User: What surface does this minibinder cover on its target, a Roseobacteraceae protein containing a methylated-DNA-[protein]-cysteine S-methyltransferase DNA binding domain?

Target: MSKIDHVARARAAWKPLYKLARKGGWISYGDLTKPLGLHHRSARWFLGVIQEECRRQNLPPLQAIVVNKQTGAPGAGYVATGRQGKTYRKAVQRVHKYRWPKKAPF

Starting binder: NIFGADFDALSLEEKFHLLDLAWSFIGANAKKNPETDRAKKLVSESFDLLEKAEKASPEEREKYFAKAGENWKIVRKFIRKLQ

Modelled complex:
């Protein structure tokens, strides 16, 4: 049975994400996945790869800048901890302030 | 042929996996026309149904699976035209 390479998808998503992060930007799930030929709900898996790699590498959670277009907040796949939006807002601030290297960590 | 799988026999994660592959396959192989738009809409609705099923009680999830299975029959027929 064919397997989906979520790591390869995560690598493809890394570059547009870090470029937006450097500019203090956000992106919707749909805008992230459309150029990749993917349905917006499939992002939950490759963003999970990004989340785990950022955690392992002690990087800010780059996936935090991916939001639901209508709410402006992360979707169900993003795990926010701490007090409500404060942990999330601080995570986004760290992402925007970090000097992202050009090369993906994985 | 992955698209010939028995949808009803698949686990929730396998159902998600199949829909993910179907979306990418249609996007890569189908012309932009109303029939393709319908197939893509059914795949997208089926993603929504599976997400609801994931969060639903055991009693309610079977209706979501049943509807997604109905949608899959239509989507599978469309995909066969592309193969």
């Amino acid at each position: 049975m064919s397997k989906i390479d979520h790591v390869a998808r995560a690598r493809a998503a890394w570059k547009p994400l870090y470029k937006l992060a450097r500019k203090g930007g956000w992106i919707s799930y749909g805008d992230l996945t459309k150029p990749l030929g993917l349905h917006h709900r499939s992002a939950r898996w490759f963003l999970g790869v990004i989340q785990e790699e950022c955690r392992r590498q002690n990087l800010p959670p780059l996936q935090a800048i991916v939001v639901n277009k209508q709410t402006g907040a992360p979707g169900a796949g993003y795990v926010a901890t701490g007090r409500q939006g404060k942990t999330y807002r601080k995570a986004v601030q760290r992402v925007h302030k970090y000097r992202w290297p050009k090369k993906a960590p994985f | 042929n992955i698209f010939g799988a028995d949808f009803d026999a698949l686990s929730l994660e396998e159902k998600f996996h199949l829909l993910d592959l179907a979306w990418s396959f249609i996007g890569a192989n189908a012309k932009k026309n109303p029939e393709t738009d319908r197939a893509k809409k059914l795949v997208s609705e089926s993603f929504d149904l599976l997400e609801k099923a994931e969060k639903a009680s055991p009693e309610e999830r079977e209706k979501y699976f049943a509807k997604a299975g109905e949608n899959w029959k239509i989507v599978r027929k469309f995909i066969r035209k592309l193969q």

Model: It covers the target's N-terminal segment and a basic, aromatic stretch from Leu38 to Trp45. All structures and binding effects here are computed, not measured.

On the binder's first helix, Phe16 meets target Trp45, His17 and Leu21 lie against target Ile4, Asp20 pairs with target Arg9, and Trp23 covers target Leu38 and His39. On its second helix, Ser44 and Phe47 meet target His39, while Asp48, Glu51 and Glu54 form salt bridges to target Arg41 or Arg44.

User: Call the best design so far the parent. How does the first trial, E13Q+E45D+R76Q, compare with the start?

Model: It probably outperforms it, and becomes the parent. Gln13, on the binder's first helix, grazes target Trp45, whereas Glu13 has no lasting contact. Binder positions 45 and 76 make none before or after, so the contacts explain little of the gain.

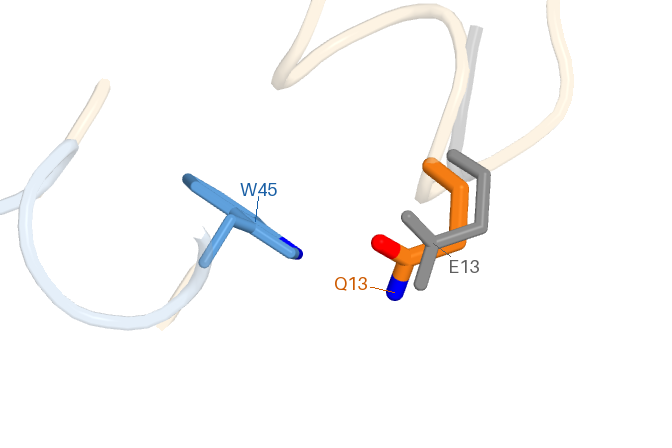
E13Q beside target Trp45, with the old side chain gray, the new one orange and target residues blue. Throughout, dashed lines are the polar contacts of just the one model drawn; a bond that most other predictions lack is treated as absent in the text.

User: I need a binder at least as good as the parent. Does D20E+F47L clear that bar?

Model: No, it is predicted to fall far short. In the parent, Asp20 touches target Ile4 and pairs with Arg9, while Phe47 rests on target His39 and Arg41. The variant has no reliable placement, and either replacement could be responsible.

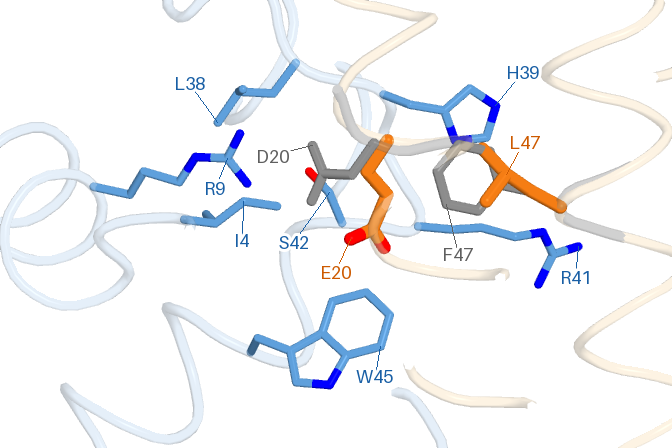
D20E+F47L laid onto the parent's pose, near target Ile4, Arg9, His39 and Arg41.

User: True or false: L10A+D20E+L21M would cost some binding.

Model: True, the predicted loss is large. The parent's Leu10 touches target Met1, and its Asp20 and Leu21 touch target Ile4, but no dependable complex emerges for the variant. D20E recurs here, suggesting that a longer acid fits poorly beside target Arg9, though it is not isolated.

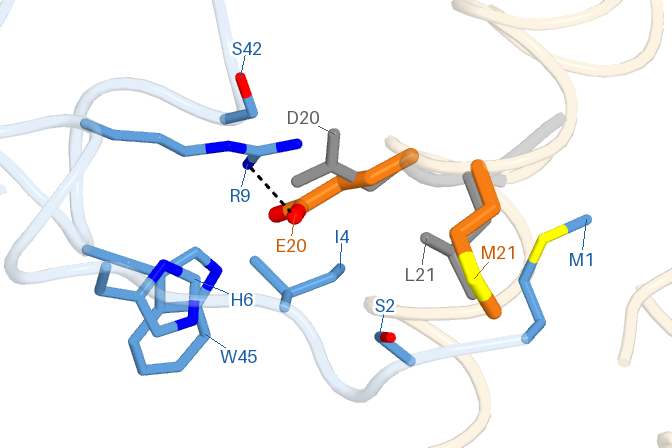
D20E+L21M with target Met1, Ile4 and Arg9.

User: Up, down or flat: binding after Q13V+E54A?

Model: Down, as modelled. Binder Val13 gives up the light touch on target Trp45, and binder Ala54 cannot pair with target Arg44. The binder's Glu51 picks up that arginine, but its His17 loses hold of target Ser2 and Lys3. Any of these losses may contribute.

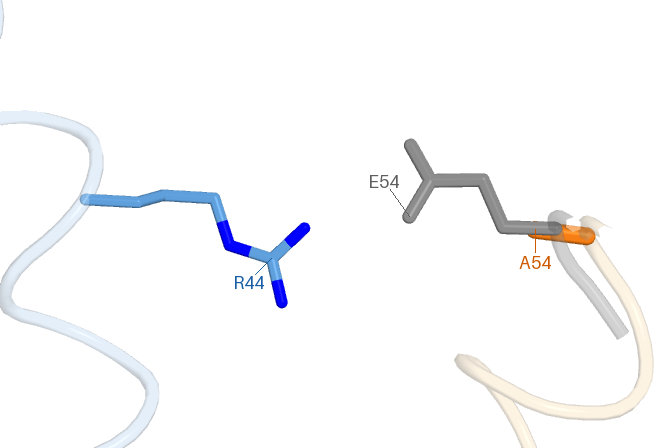
E54A with target Arg44.

User: Evaluate L21H+E51A against the parent.

Model: It probably matches the parent, which stays. Binder His21 keeps the contact with target Ile4 and adds a hydrogen bond to the Ser2 backbone. Binder Ala51 still touches target Arg41, without the salt bridge. Elsewhere, binder Asp20 gains a hydrogen bond to target Ser42, and binder Glu14 leaves target Met1. Gains and losses may cancel.

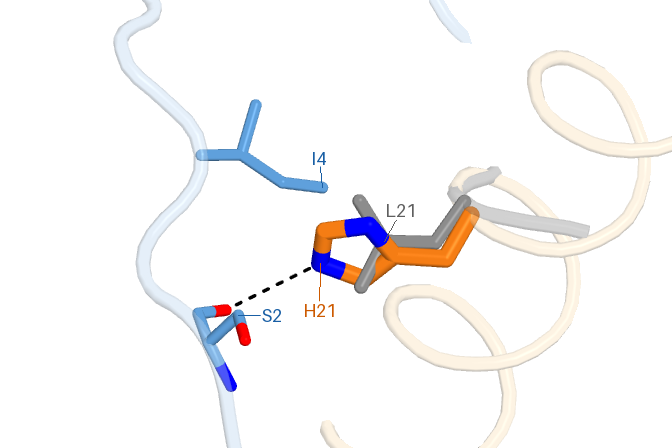
L21H with target Ser2 and Ile4.

User: Is F16Y+D20N at least as good as the parent?

Model: No, it is expected to be far weaker, and cannot be placed with confidence. Tyrosine adds a hydroxyl to the ring that meets target Trp45, and asparagine removes the charge that pairs with target Arg9. Losing that salt bridge is a plausible cause, though the hydroxyl may matter too.

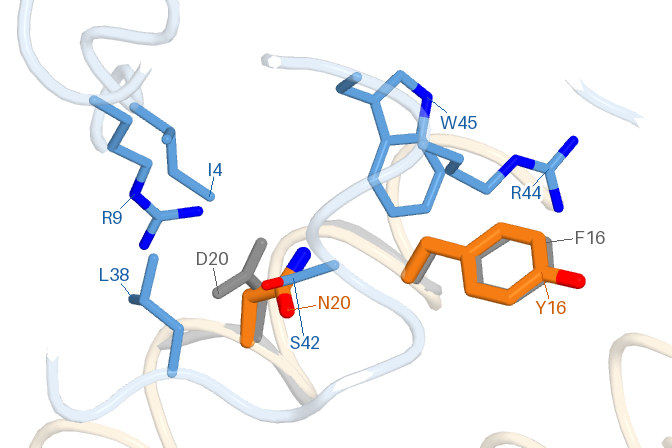
F16Y+D20N laid onto the parent's pose, near target Arg9 and Trp45.

User: True or false: F47L alone would weaken binding.

Model: True, predicted binding drops sharply. The binder adopts a different pose, with its Leu47 against target Arg89 instead of His39 and Arg41. A flat aromatic ring suits histidine and arginine side chains, and probably helps hold the original arrangement.

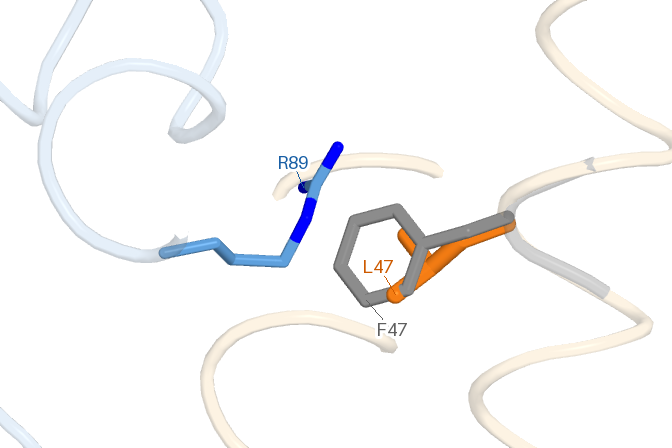
F47L with target Arg89, the old binder laid onto the new pose.

User: Does binding go up, down or stay flat with S24V?

Model: Up, by prediction, making this the new parent. Ser24, on the binder's first helix, hydrogen-bonds to the backbone of target Gly37. Valine trades that bond for light contacts with target Arg9, Gly37 and Leu38. A small nonpolar group may fill this space better and cost less to remove from water.

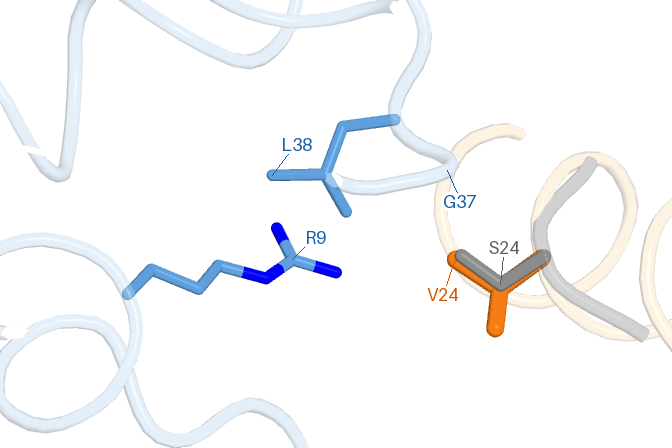
S24V with target Arg9, Gly37 and Leu38.

User: How does A5L+E51V compare with that parent?

Model: It probably outperforms it, and both replacements carry forward. In the binder's opening loop, Leu5 brushes target Met1, where Ala5 has no steady contact. Binder Val51 stays against target Arg41 despite losing the salt bridge. Nonpolar contact may help at either site, but this trial cannot separate them.

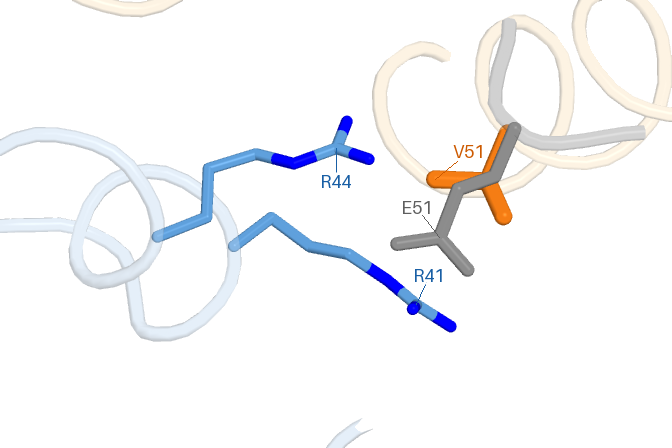
E51V with target Arg41 and Arg44.

User: Does H17E+W23Y+F47L clear the bar this parent sets?

Model: No, it is predicted to fall short. Binder Glu17 hydrogen-bonds to target Ser2 and touches Ile4, but lacks histidine's contacts with Met1 and Lys3. The binder's Ile2, Leu10 and Glu14 also leave target Met1. Its Tyr23 and Leu47 keep their predecessors' partners, perhaps covering them less fully, so F47L does not always displace the binder.

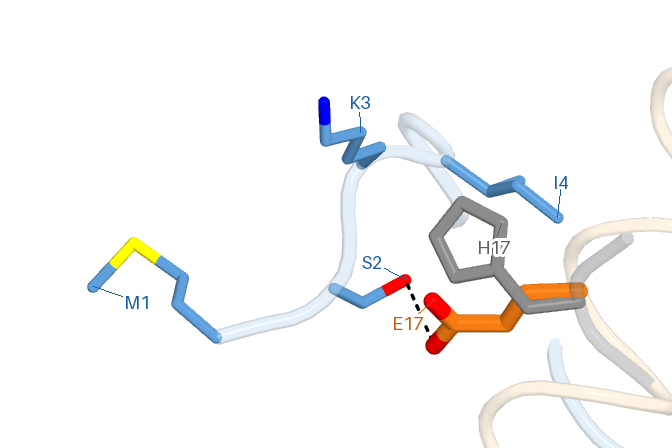
H17E with target Met1, Ser2, Lys3 and Ile4.

User: True or false: Q13K+F16V+F47R would cost binding.

Model: True, the computed loss is large, with no trustworthy pose. The binder gives up the rings facing target Trp45, His39 and Arg41, and adds two positive charges near an arginine-rich surface. Lost packing and repulsion are both plausible causes.

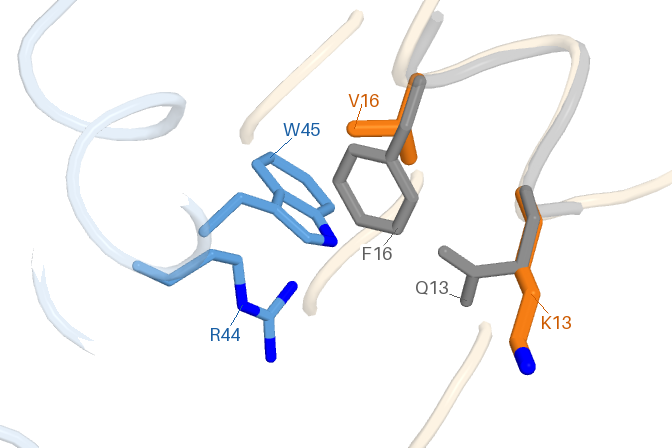
Q13K+F16V laid onto the parent's pose, near target Arg44 and Trp45.

User: Up, down or flat after H17R+E54I?

Model: Down, in the prediction. Binder Arg17 keeps target Met1 and Ile4 but loses Lys3 and the Ser2 hydrogen bond. Binder Ile54 drops the salt bridge to target Arg44. The binder's Phe16 also leaves target Trp45, while its Asp20 gains a hydrogen bond to target Ser42. This echoes the trial containing E54A, hinting that the acid matters.

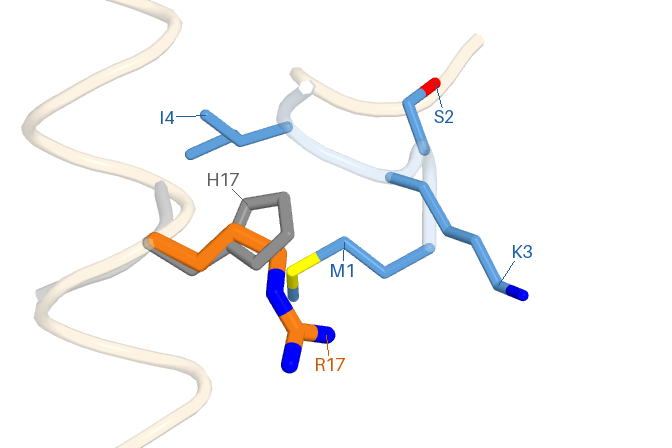
H17R with target Met1, Ser2, Lys3 and Ile4.

User: Evaluate H17E by itself.

Model: It probably matches the parent, and is not adopted. Binder Glu17 retains target Met1 and Ile4 without the Lys3 contact or Ser2 hydrogen bond, so those appear dispensable here. The loss with H17E+W23Y+F47L therefore likely involves the other replacements or their combination.

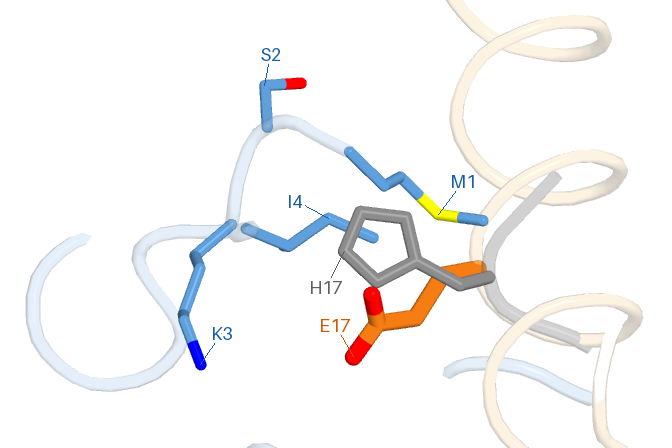
H17E beside target Met1 through Ile4.

User: Does H17F at least match the parent?

Model: No, its modelled binding is weaker. Binder Phe17 keeps the contacts with target Met1, Lys3 and Ile4 but cannot hydrogen-bond to Ser2. Since glutamate loses that bond harmlessly, the trouble may instead be a bulky nonpolar ring beside polar backbone.

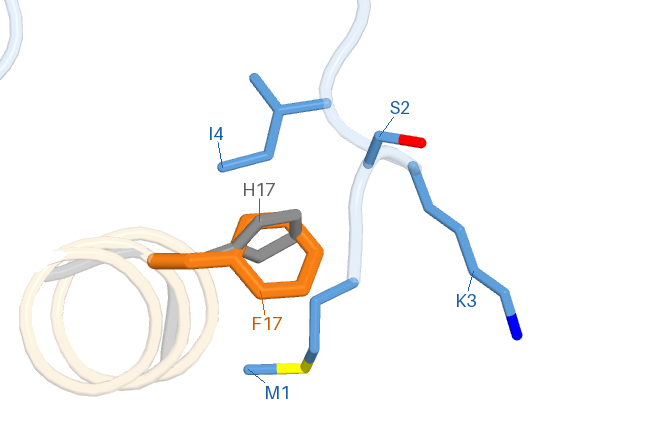
H17F beside target Met1 through Ile4.

User: True or false: H17L+W23V+S44N would lose binding.

Model: True, a large loss is expected, and no convincing pose emerges. Binder Leu17 removes a polar group near target Ser2, binder Val23 removes the broad ring over target Leu38 and His39, and binder Asn44 enlarges a hydrogen-bond partner of that histidine. Their separate effects are unknown.

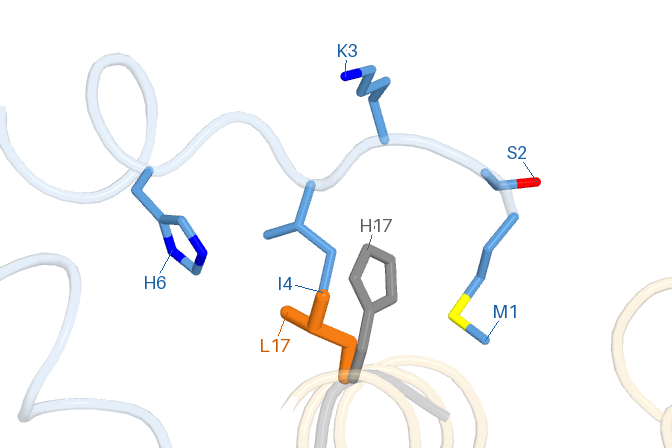
H17L laid onto the parent's pose, near target Met1 through Ile4 and His6.

User: Up, down or flat with I2Y+L18A?

Model: Flat, as computed, so the parent stays. Binder Tyr2 lies against target Met1 and Ser2 just as isoleucine does, and binder Ala18 loses only a glancing contact with Met1. This edge of the interface seems tolerant.

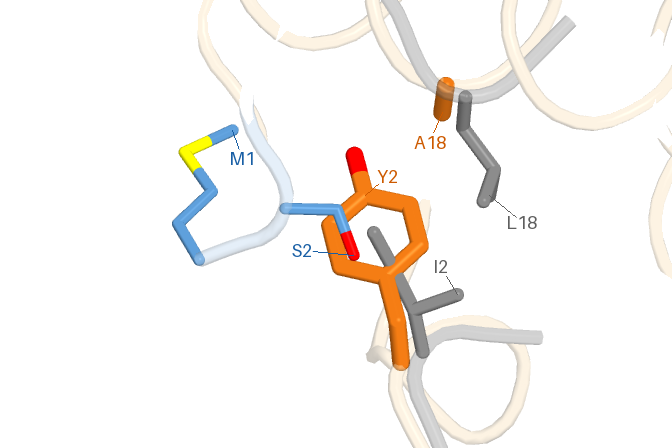
I2Y+L18A with target Met1 and Ser2.

User: Which design is best overall?

Model: The one carrying A5L+E13Q+S24V+E45D+E51V+R76Q. It is predicted to bind far better than the start, with a confidently modelled interface.

Final binder: NIFGLDFDALSLQEKFHLLDLAWVFIGANAKKNPETDRAKKLVSDSFDLLVKAEKASPEEREKYFAKAGENWKIVQKFIRKLQ

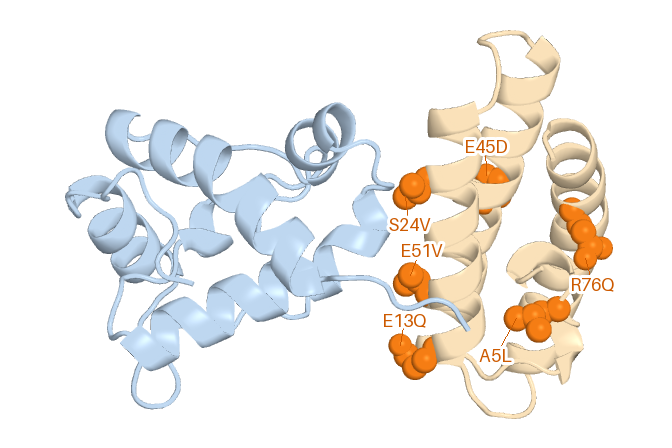
The final complex, with the target pale blue, the binder pale orange and side chains that differ from the start as orange spheres.

User: What does this target want from a binder?

Model: The predictions favor acids facing its arginines: binder Asp20 at target Arg9, binder Glu54 at target Arg44, and presumably the untested binder Asp48 at target Arg41. Every variant replacing Asp20 fares far worse, though none changes it alone.

They also favor aromatic cover, with binder Phe16 on target Trp45, binder Trp23 on target Leu38 and His39, and binder Phe47 on target His39 and Arg41. Only Phe47 is tested singly. Binder Ser44 adds a hydrogen bond to that same histidine.

Elsewhere on the binder, valine is favored over serine at 24, position 51 needs no charge, and 17 accepts histidine or glutamate. The predictions argue against phenylalanine at 17, shrinking the aromatic side chains, lengthening or neutralizing Asp20, removing Glu54's charge and, more tentatively, adding positive charge opposite this basic surface.